Side-chain swaps in a minibinder against a Puccinia thioredoxin

Target, thioredoxin from Puccinia: MRYNGLQQAFPSVSLENKPIVIEFWAAWCASCKHIGPTFEGLSDQWSHKLTFVLVDVDDKAFGFEFSRGHGVRAMPTFQIIVDGVKVSELVGADQEKLVRWLLDCFRV

Starting binder, 80 residues: GLRIRVEFEYDPDDDDRLRIVITIEDDEGNRIRIRAVVRAPPNRIDRVLAQFAQLFRLPPQLLRRARRSGRRSATIPITV

The site combines an exposed strand edge with a nonpolar surface. The binder's third strand runs along the target strand containing Leu54 and Asp56, pairing backbone to backbone. The binder's first helix lies against target Ile20, Ile22, Val53, Val55 and Ile81, while a target helix presents Phe62 and Phe66 to the binder's sheet. Target Glu16, Lys18, Ser47 and His48 form a polar border.

All structures and outcomes here are computed, and real binding may differ. Each variant carries one or more swaps in the binder and is compared with the reference, the best design so far.

(1) R17Y with Q51E is predicted to be very harmful. No reliable placement on the target emerges. In the reference, binder Arg17 makes no steady contact, and Gln51, in the first helix, grazes target Glu16. A glutamate there could repel Glu16, but an effect of the new tyrosine cannot be excluded.

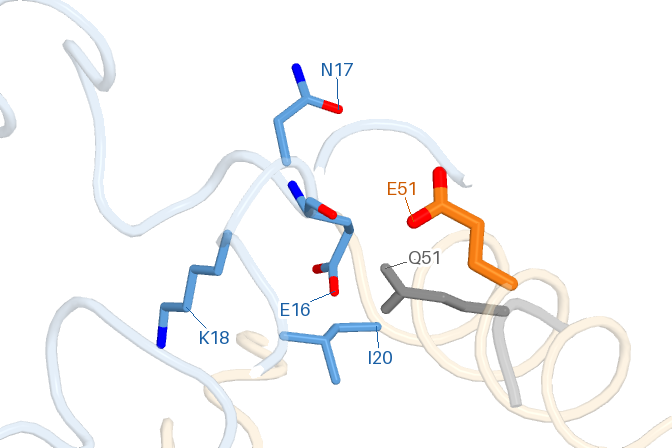
Q51E, laid onto the reference pose near target Glu16, Asn17, Lys18 and Ile20, with the old side chain gray, the new one orange and target residues blue. In every panel, a dashed line is a polar contact in that particular model; the text follows the consensus of the predictions, so the two can differ.

(2) D15P with R44Y is predicted to be harmless, though no gain, and the reference stays. Both swaps lie in loops. Binder Pro15 gives up a faint contact with target His48, and Tyr44 trades arginine's salt bridge to target Glu16 for packing on Leu15. The bridge seems dispensable, perhaps because water competes for exposed charges or because the new packing compensates.

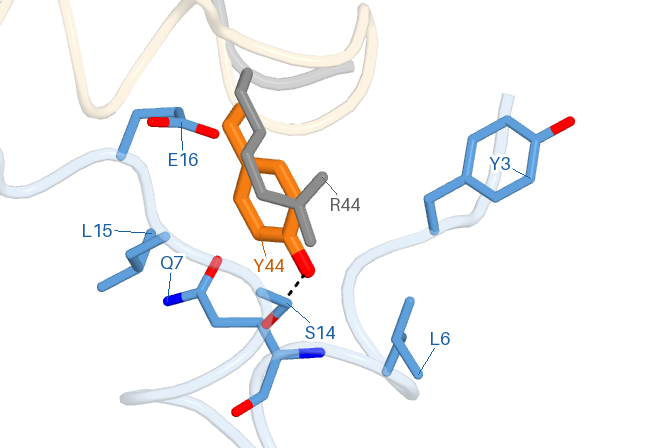
R44Y with target Ser14, Leu15, Glu16 and nearby residues.

(3) The prediction for V37I with L55D is severe harm. The binder no longer has a dependable pose. Its Val37, on the third strand, only brushes target Thr51 and Phe52, whereas its helical Leu55 rests on target Ile20, Ile22 and Ile81. The cost of pressing a carboxylate against these isoleucines is the likelier cause, although the swaps are not separated.

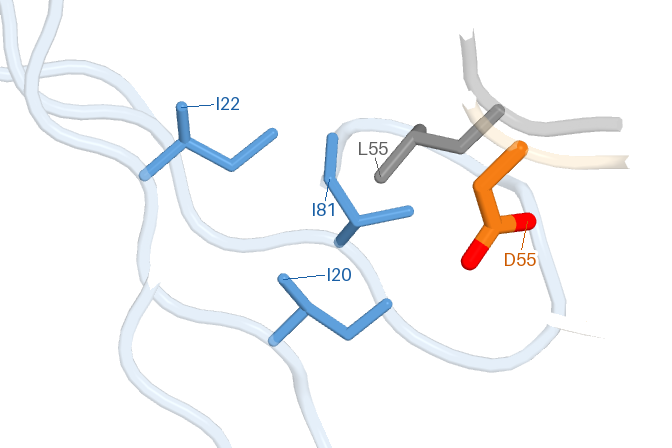
L55D, laid onto the reference pose, with target Ile20, Ile22 and Ile81.

(4) V38T is predicted to be very helpful and becomes the reference. Binder Val38, on the third strand, hardly reaches target Thr51. Threonine packs on that residue and hydrogen-bonds to both Thr51 and Lys18. Its neighbors gain backbone hydrogen bonds too, binder Val37 with target Phe52 and binder Arg39 with target Ser47. Threonine keeps valine's branched, strand-favoring shape while replacing a methyl with a hydroxyl, which appears to satisfy this polar spot and extend the strand pairing.

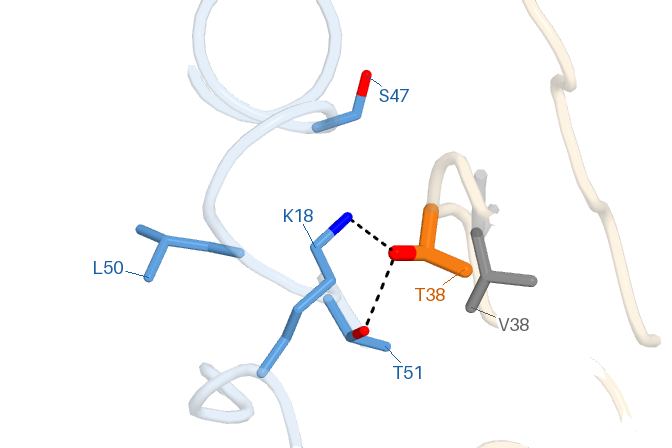
V38T with target Lys18, Ser47, Leu50 and Thr51.

(5) Together, D26P and R39H are predicted to be harmful. Binder Pro26, in a loop, loses aspartate's slight touch on target Phe62. His39, on the third strand, retains arginine's contacts with target Lys18, Ser47 and His48. The pose shifts, however: binder Arg31 and Arg33 gain salt bridges to target Asp56, while binder Asp15, Asn30 and Ile32 lose target His48, Phe62 and Val57, respectively. The shift may account for the decline, but neither swap can be singled out.

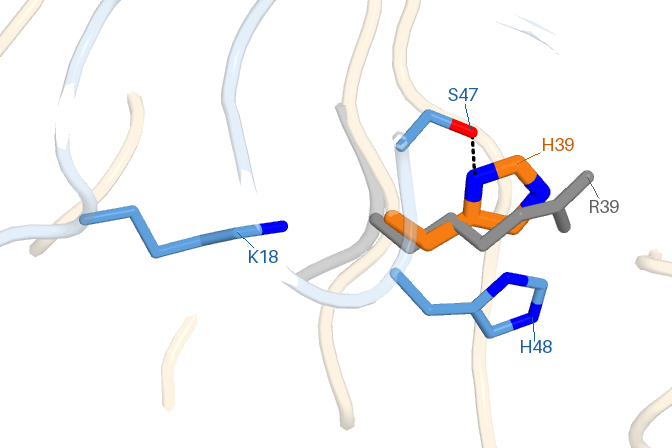
R39H with target Lys18, Ser47 and His48.

(6) R39H paired with G70R is expected to be harmless, with no clear change, so the reference stands. Binder His39 again preserves the arginine's contacts and adds a hydrogen bond to target His48. Binder position 70, in a loop, has no steady contact as either residue. Histidine thus seems acceptable at 39 in this setting.

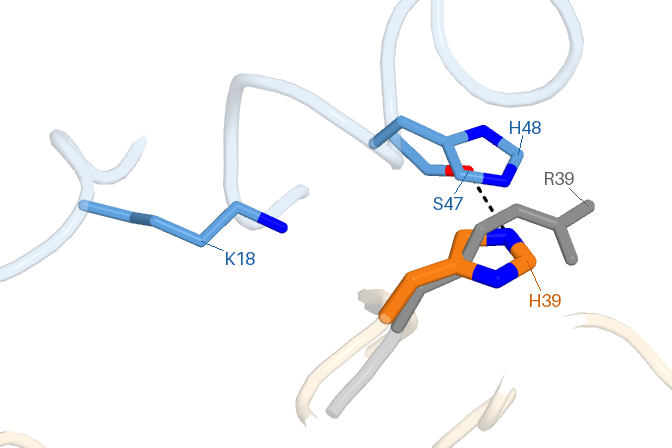
R39H, from the variant carrying G70R, beside target Lys18, Ser47 and His48.

(7) Combining N30P and R35G is predicted to do great harm. In the loop before the third strand, binder Asn30 packs on target Phe62, whereas proline only skims Asp58. Binder Gly35 keeps the backbone bond to target Leu54. Either swap could unsettle the pairing strand, since proline restricts its approach and glycine has a low preference for sheets.

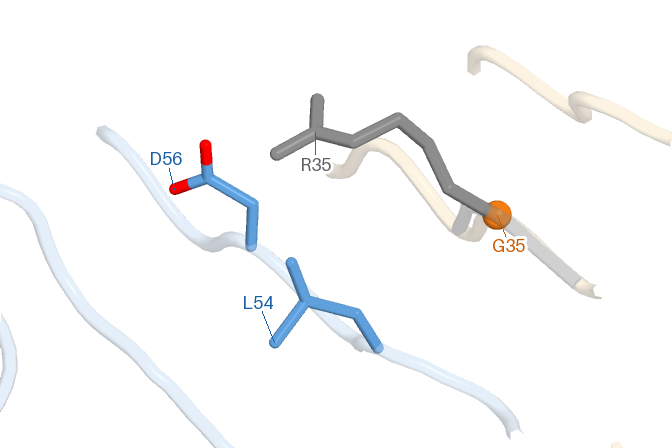
R35G with target Leu54 and Asp56.

(8) D26P with F52L is predicted to be helpful, and both swaps join V38T in the new reference. Binder Pro26 now packs on target Phe62, which aspartate scarcely touched, while binder Asn30 leaves that ring. In the first helix, Phe52 covers target Thr51 and Val53, but the smaller leucine only grazes Val53. Binder Thr38 gains a hydrogen bond to the backbone of target Ser47. Proline's nonpolar ring plausibly suits Phe62, and leucine may let the strand settle. Since D26P also appears in the harmful variant 5, the credit belongs to the pair.

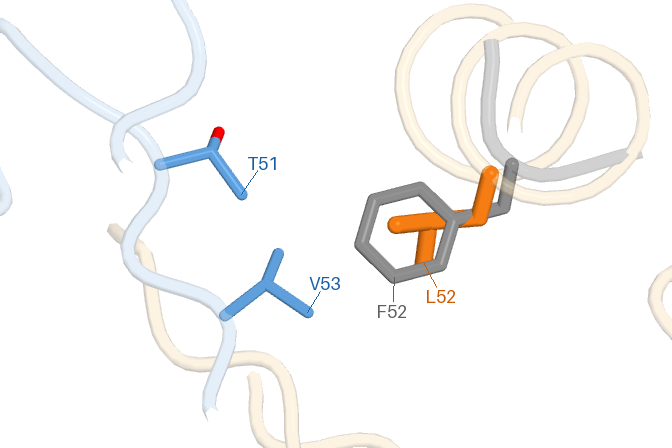
F52L with target Thr51 and Val53.

(9) For R33Y with F56V, the predicted effect is strongly harmful. Binder Tyr33 keeps the backbone bond to target Asp56 but replaces a salt bridge to it with packing. Binder Phe56, in the first helix, spans target Ile22, Val53, Val55, Phe66 and His70, and valine holds none of them steadily. Vacating this pocket probably matters most, though the lost bridge may contribute.

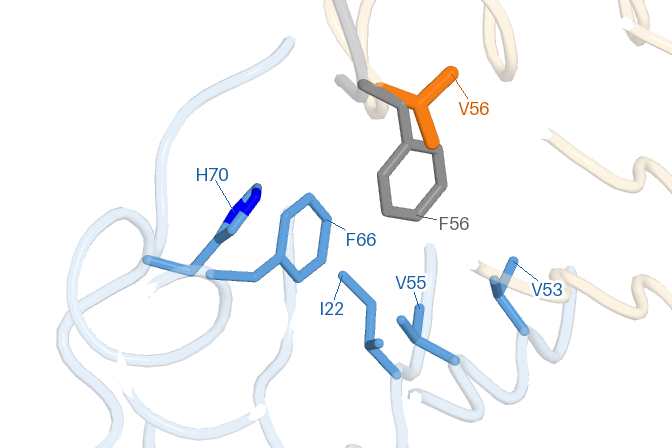
F56V with target Ile22, Val53, Val55, Phe66 and His70.

(10) R47Y alone is predicted to be harmful. This position in the binder's first helix packs on target Glu16 as either residue. Tyrosine removes a positive charge near that acid, which may weaken a general attraction. A distant salt bridge, from binder Arg31 to target Asp58, also disappears, for reasons the local contacts do not explain.

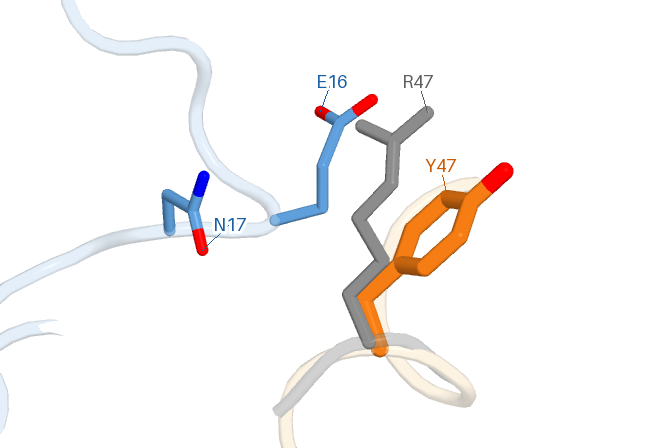
R47Y with target Glu16 and Asn17.

(11) T38H with R44M proves very harmful in the prediction. Binder Thr38 hydrogen-bonds to target Lys18 and Thr51 and to the backbone of Ser47 and Leu50. Histidine loses this whole network and merely rests on Lys18, while binder Met44 packs on target Leu15. Because position 44 tolerates tyrosine in variant 2, the histidine is the stronger suspect: its ring probably cannot place a polar atom where the compact hydroxyl sits.

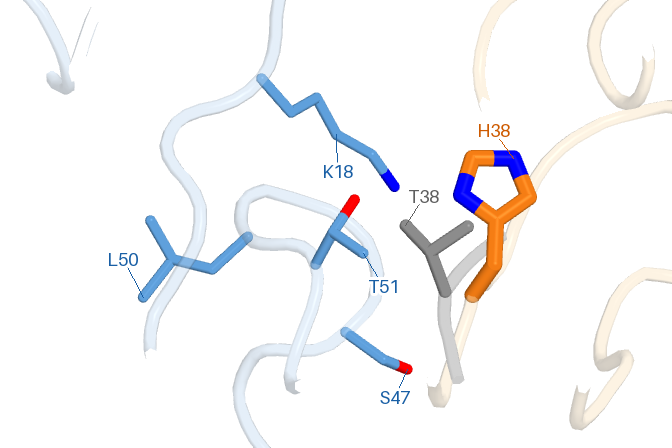
T38H with target Lys18, Ser47, Leu50 and Thr51.

(12) R35E with R47Y is predicted to be harmful. Binder Glu35 maintains the backbone bond to target Leu54, and Tyr47 still lies on target Glu16. Binder Arg31, however, loses both its backbone bond and its salt bridge to target Asp58. R47Y is harmful on its own, so the result says little about glutamate at 35.

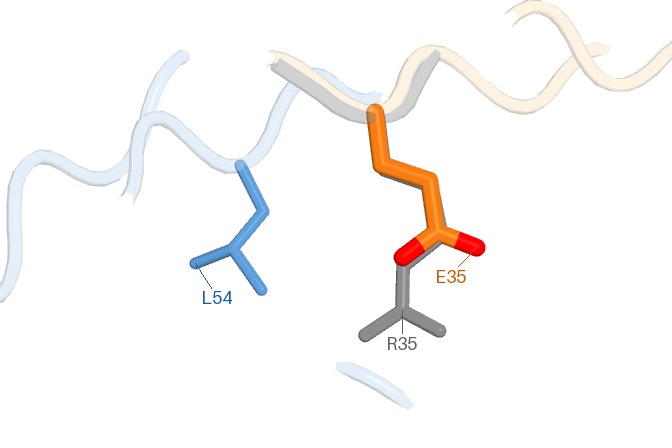
R35E with target Leu54.

(13) The single swap R39D is predicted to be highly harmful. Binder Asp39 retains the contacts with target Lys18, Ser47 and His48, yet the pose moves. Binder Arg19 gains a salt bridge to target Asp44, but at the strand's other end binder Pro26, Asn30 and Arg31 lose contacts with target Phe62, Asp59 and Asp58, respectively. As histidine can be tolerated here, the trouble may be the added negative charge rather than the missing arginine.

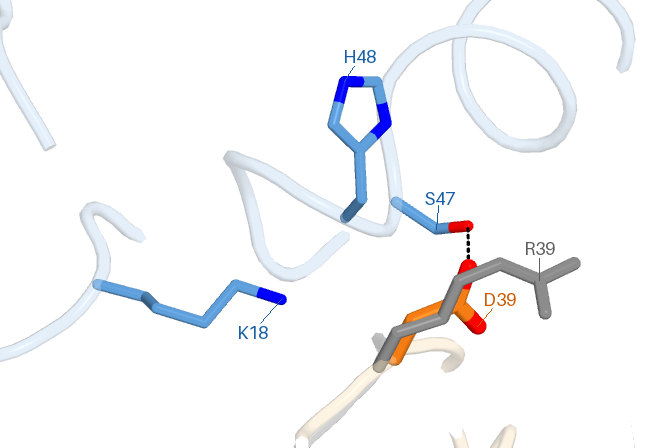
R39D with target Lys18, Ser47 and His48.

(14) F56Y is expected to be severely harmful. The variant finds no convincing pose, although it adds only a hydroxyl to the binder ring that fits among target Ile22, Val53, Val55, Phe66 and His70. This largely nonpolar pocket presumably lacks the room or the hydrogen-bonding partner that the hydroxyl requires.

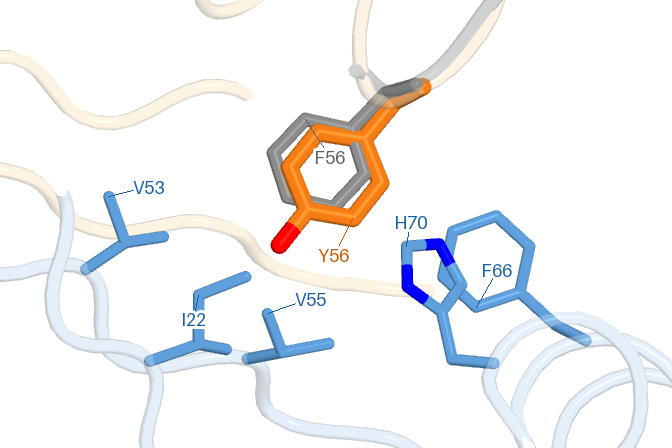
F56Y with target Ile22, Val53, Val55, Phe66 and His70.

(15) Heavy harm is predicted for F56L. Binder Leu56 reaches only target Phe66, leaving the rest of the pocket uncovered, and binder Arg31 loses its bonds to target Asp58. Taken with the valine and tyrosine variants, this suggests that nonpolar character is insufficient and that the pocket selects phenylalanine's size and flat, unsubstituted ring.

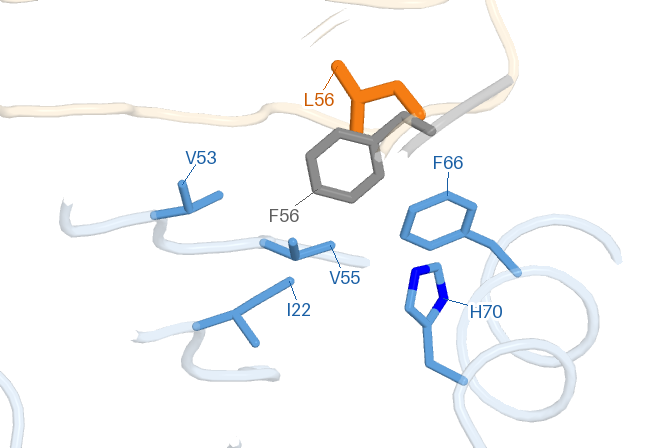
F56L with target Ile22, Val53, Val55, Phe66 and His70.

(16) N30Q with V37D is predicted to be harmful. Binder Gln30 packs on target Asp58 instead of Asp59, and the neighboring Arg31 loses its salt bridge to Asp58. Binder Asp37 keeps the backbone bond to target Phe52 and adds a hydrogen bond to Ser43, but sits close to target Asp44. Repulsion may outweigh the new bond, though the glutamine's share is unknown.

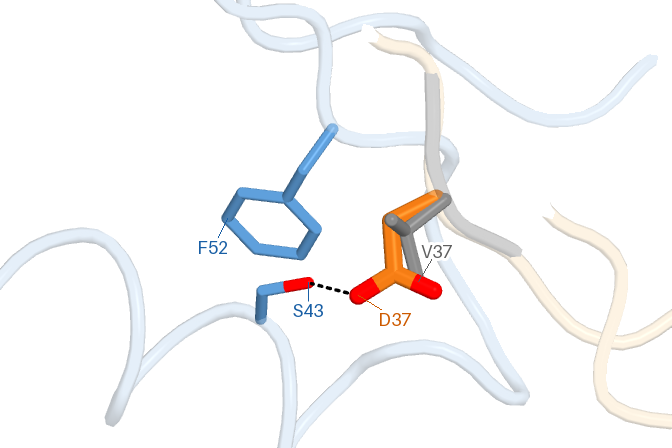
V37D with target Ser43 and Phe52.

(17) L55Q is harmful, according to the prediction. Binder Leu55 packs on target Ile20 and Ile81, while glutamine lies on Ile22 and Ile81. A salt bridge from binder Arg35 to target Asp56 appears as that from binder Arg31 to target Asp58 is lost. Contact survives, but an amide probably gains less from these isoleucines than leucine does. The milder result than in variant 3 fits a neutral group being easier to bury than a charge.

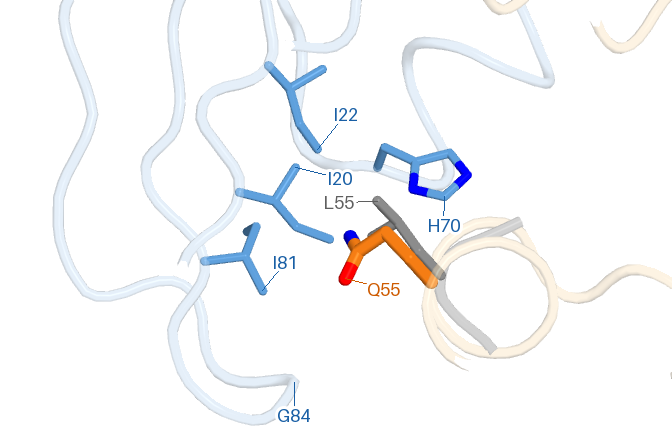
L55Q with target Ile20, Ile22, Ile81 and nearby residues.

The best design overall is variant 8, carrying D26P, V38T and F52L. It is predicted to be far better than the start, with a confidently modelled interface.

Final binder: GLRIRVEFEYDPDDDDRLRIVITIEPDEGNRIRIRAVTRAPPNRIDRVLAQLAQLFRLPPQLLRRARRSGRRSATIPITV

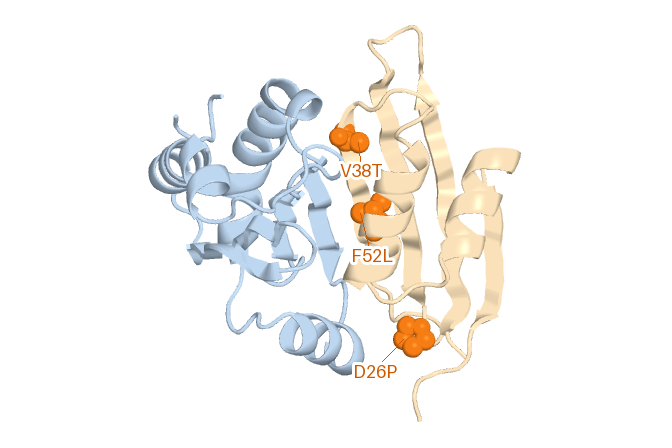
The final complex, with the target pale blue, the binder pale orange and the side chains that differ from the start as orange spheres.

For this target, the predictions favor a binder strand that pairs along the edge from Phe52 to Asp58, secured by a small hydroxyl side chain, Thr38, among target Lys18, Ser47, Leu50 and Thr51. Beside it, the binder's helix needs phenylalanine at 56 for the pocket bounded by target Val53 and Phe66, and leucine at 55 for the isoleucine patch. Binder Leu2, Ile24, Pro26 and Ile32 cover target Phe62, with Pro26 favored in combination with Leu52. Arginines at binder 31, 33 and 47 complement target Asp58, Asp56 and Glu16, whereas position 44 appears more forgiving.

The predictions disfavor a smaller or hydroxylated residue at binder 56, a polar one at 55, aspartate at 39 and tyrosine at 47. Paired swaps also caution, less firmly, against a bulky ring at 38, acids at 37 or 51, and proline at 30 together with glycine at 35.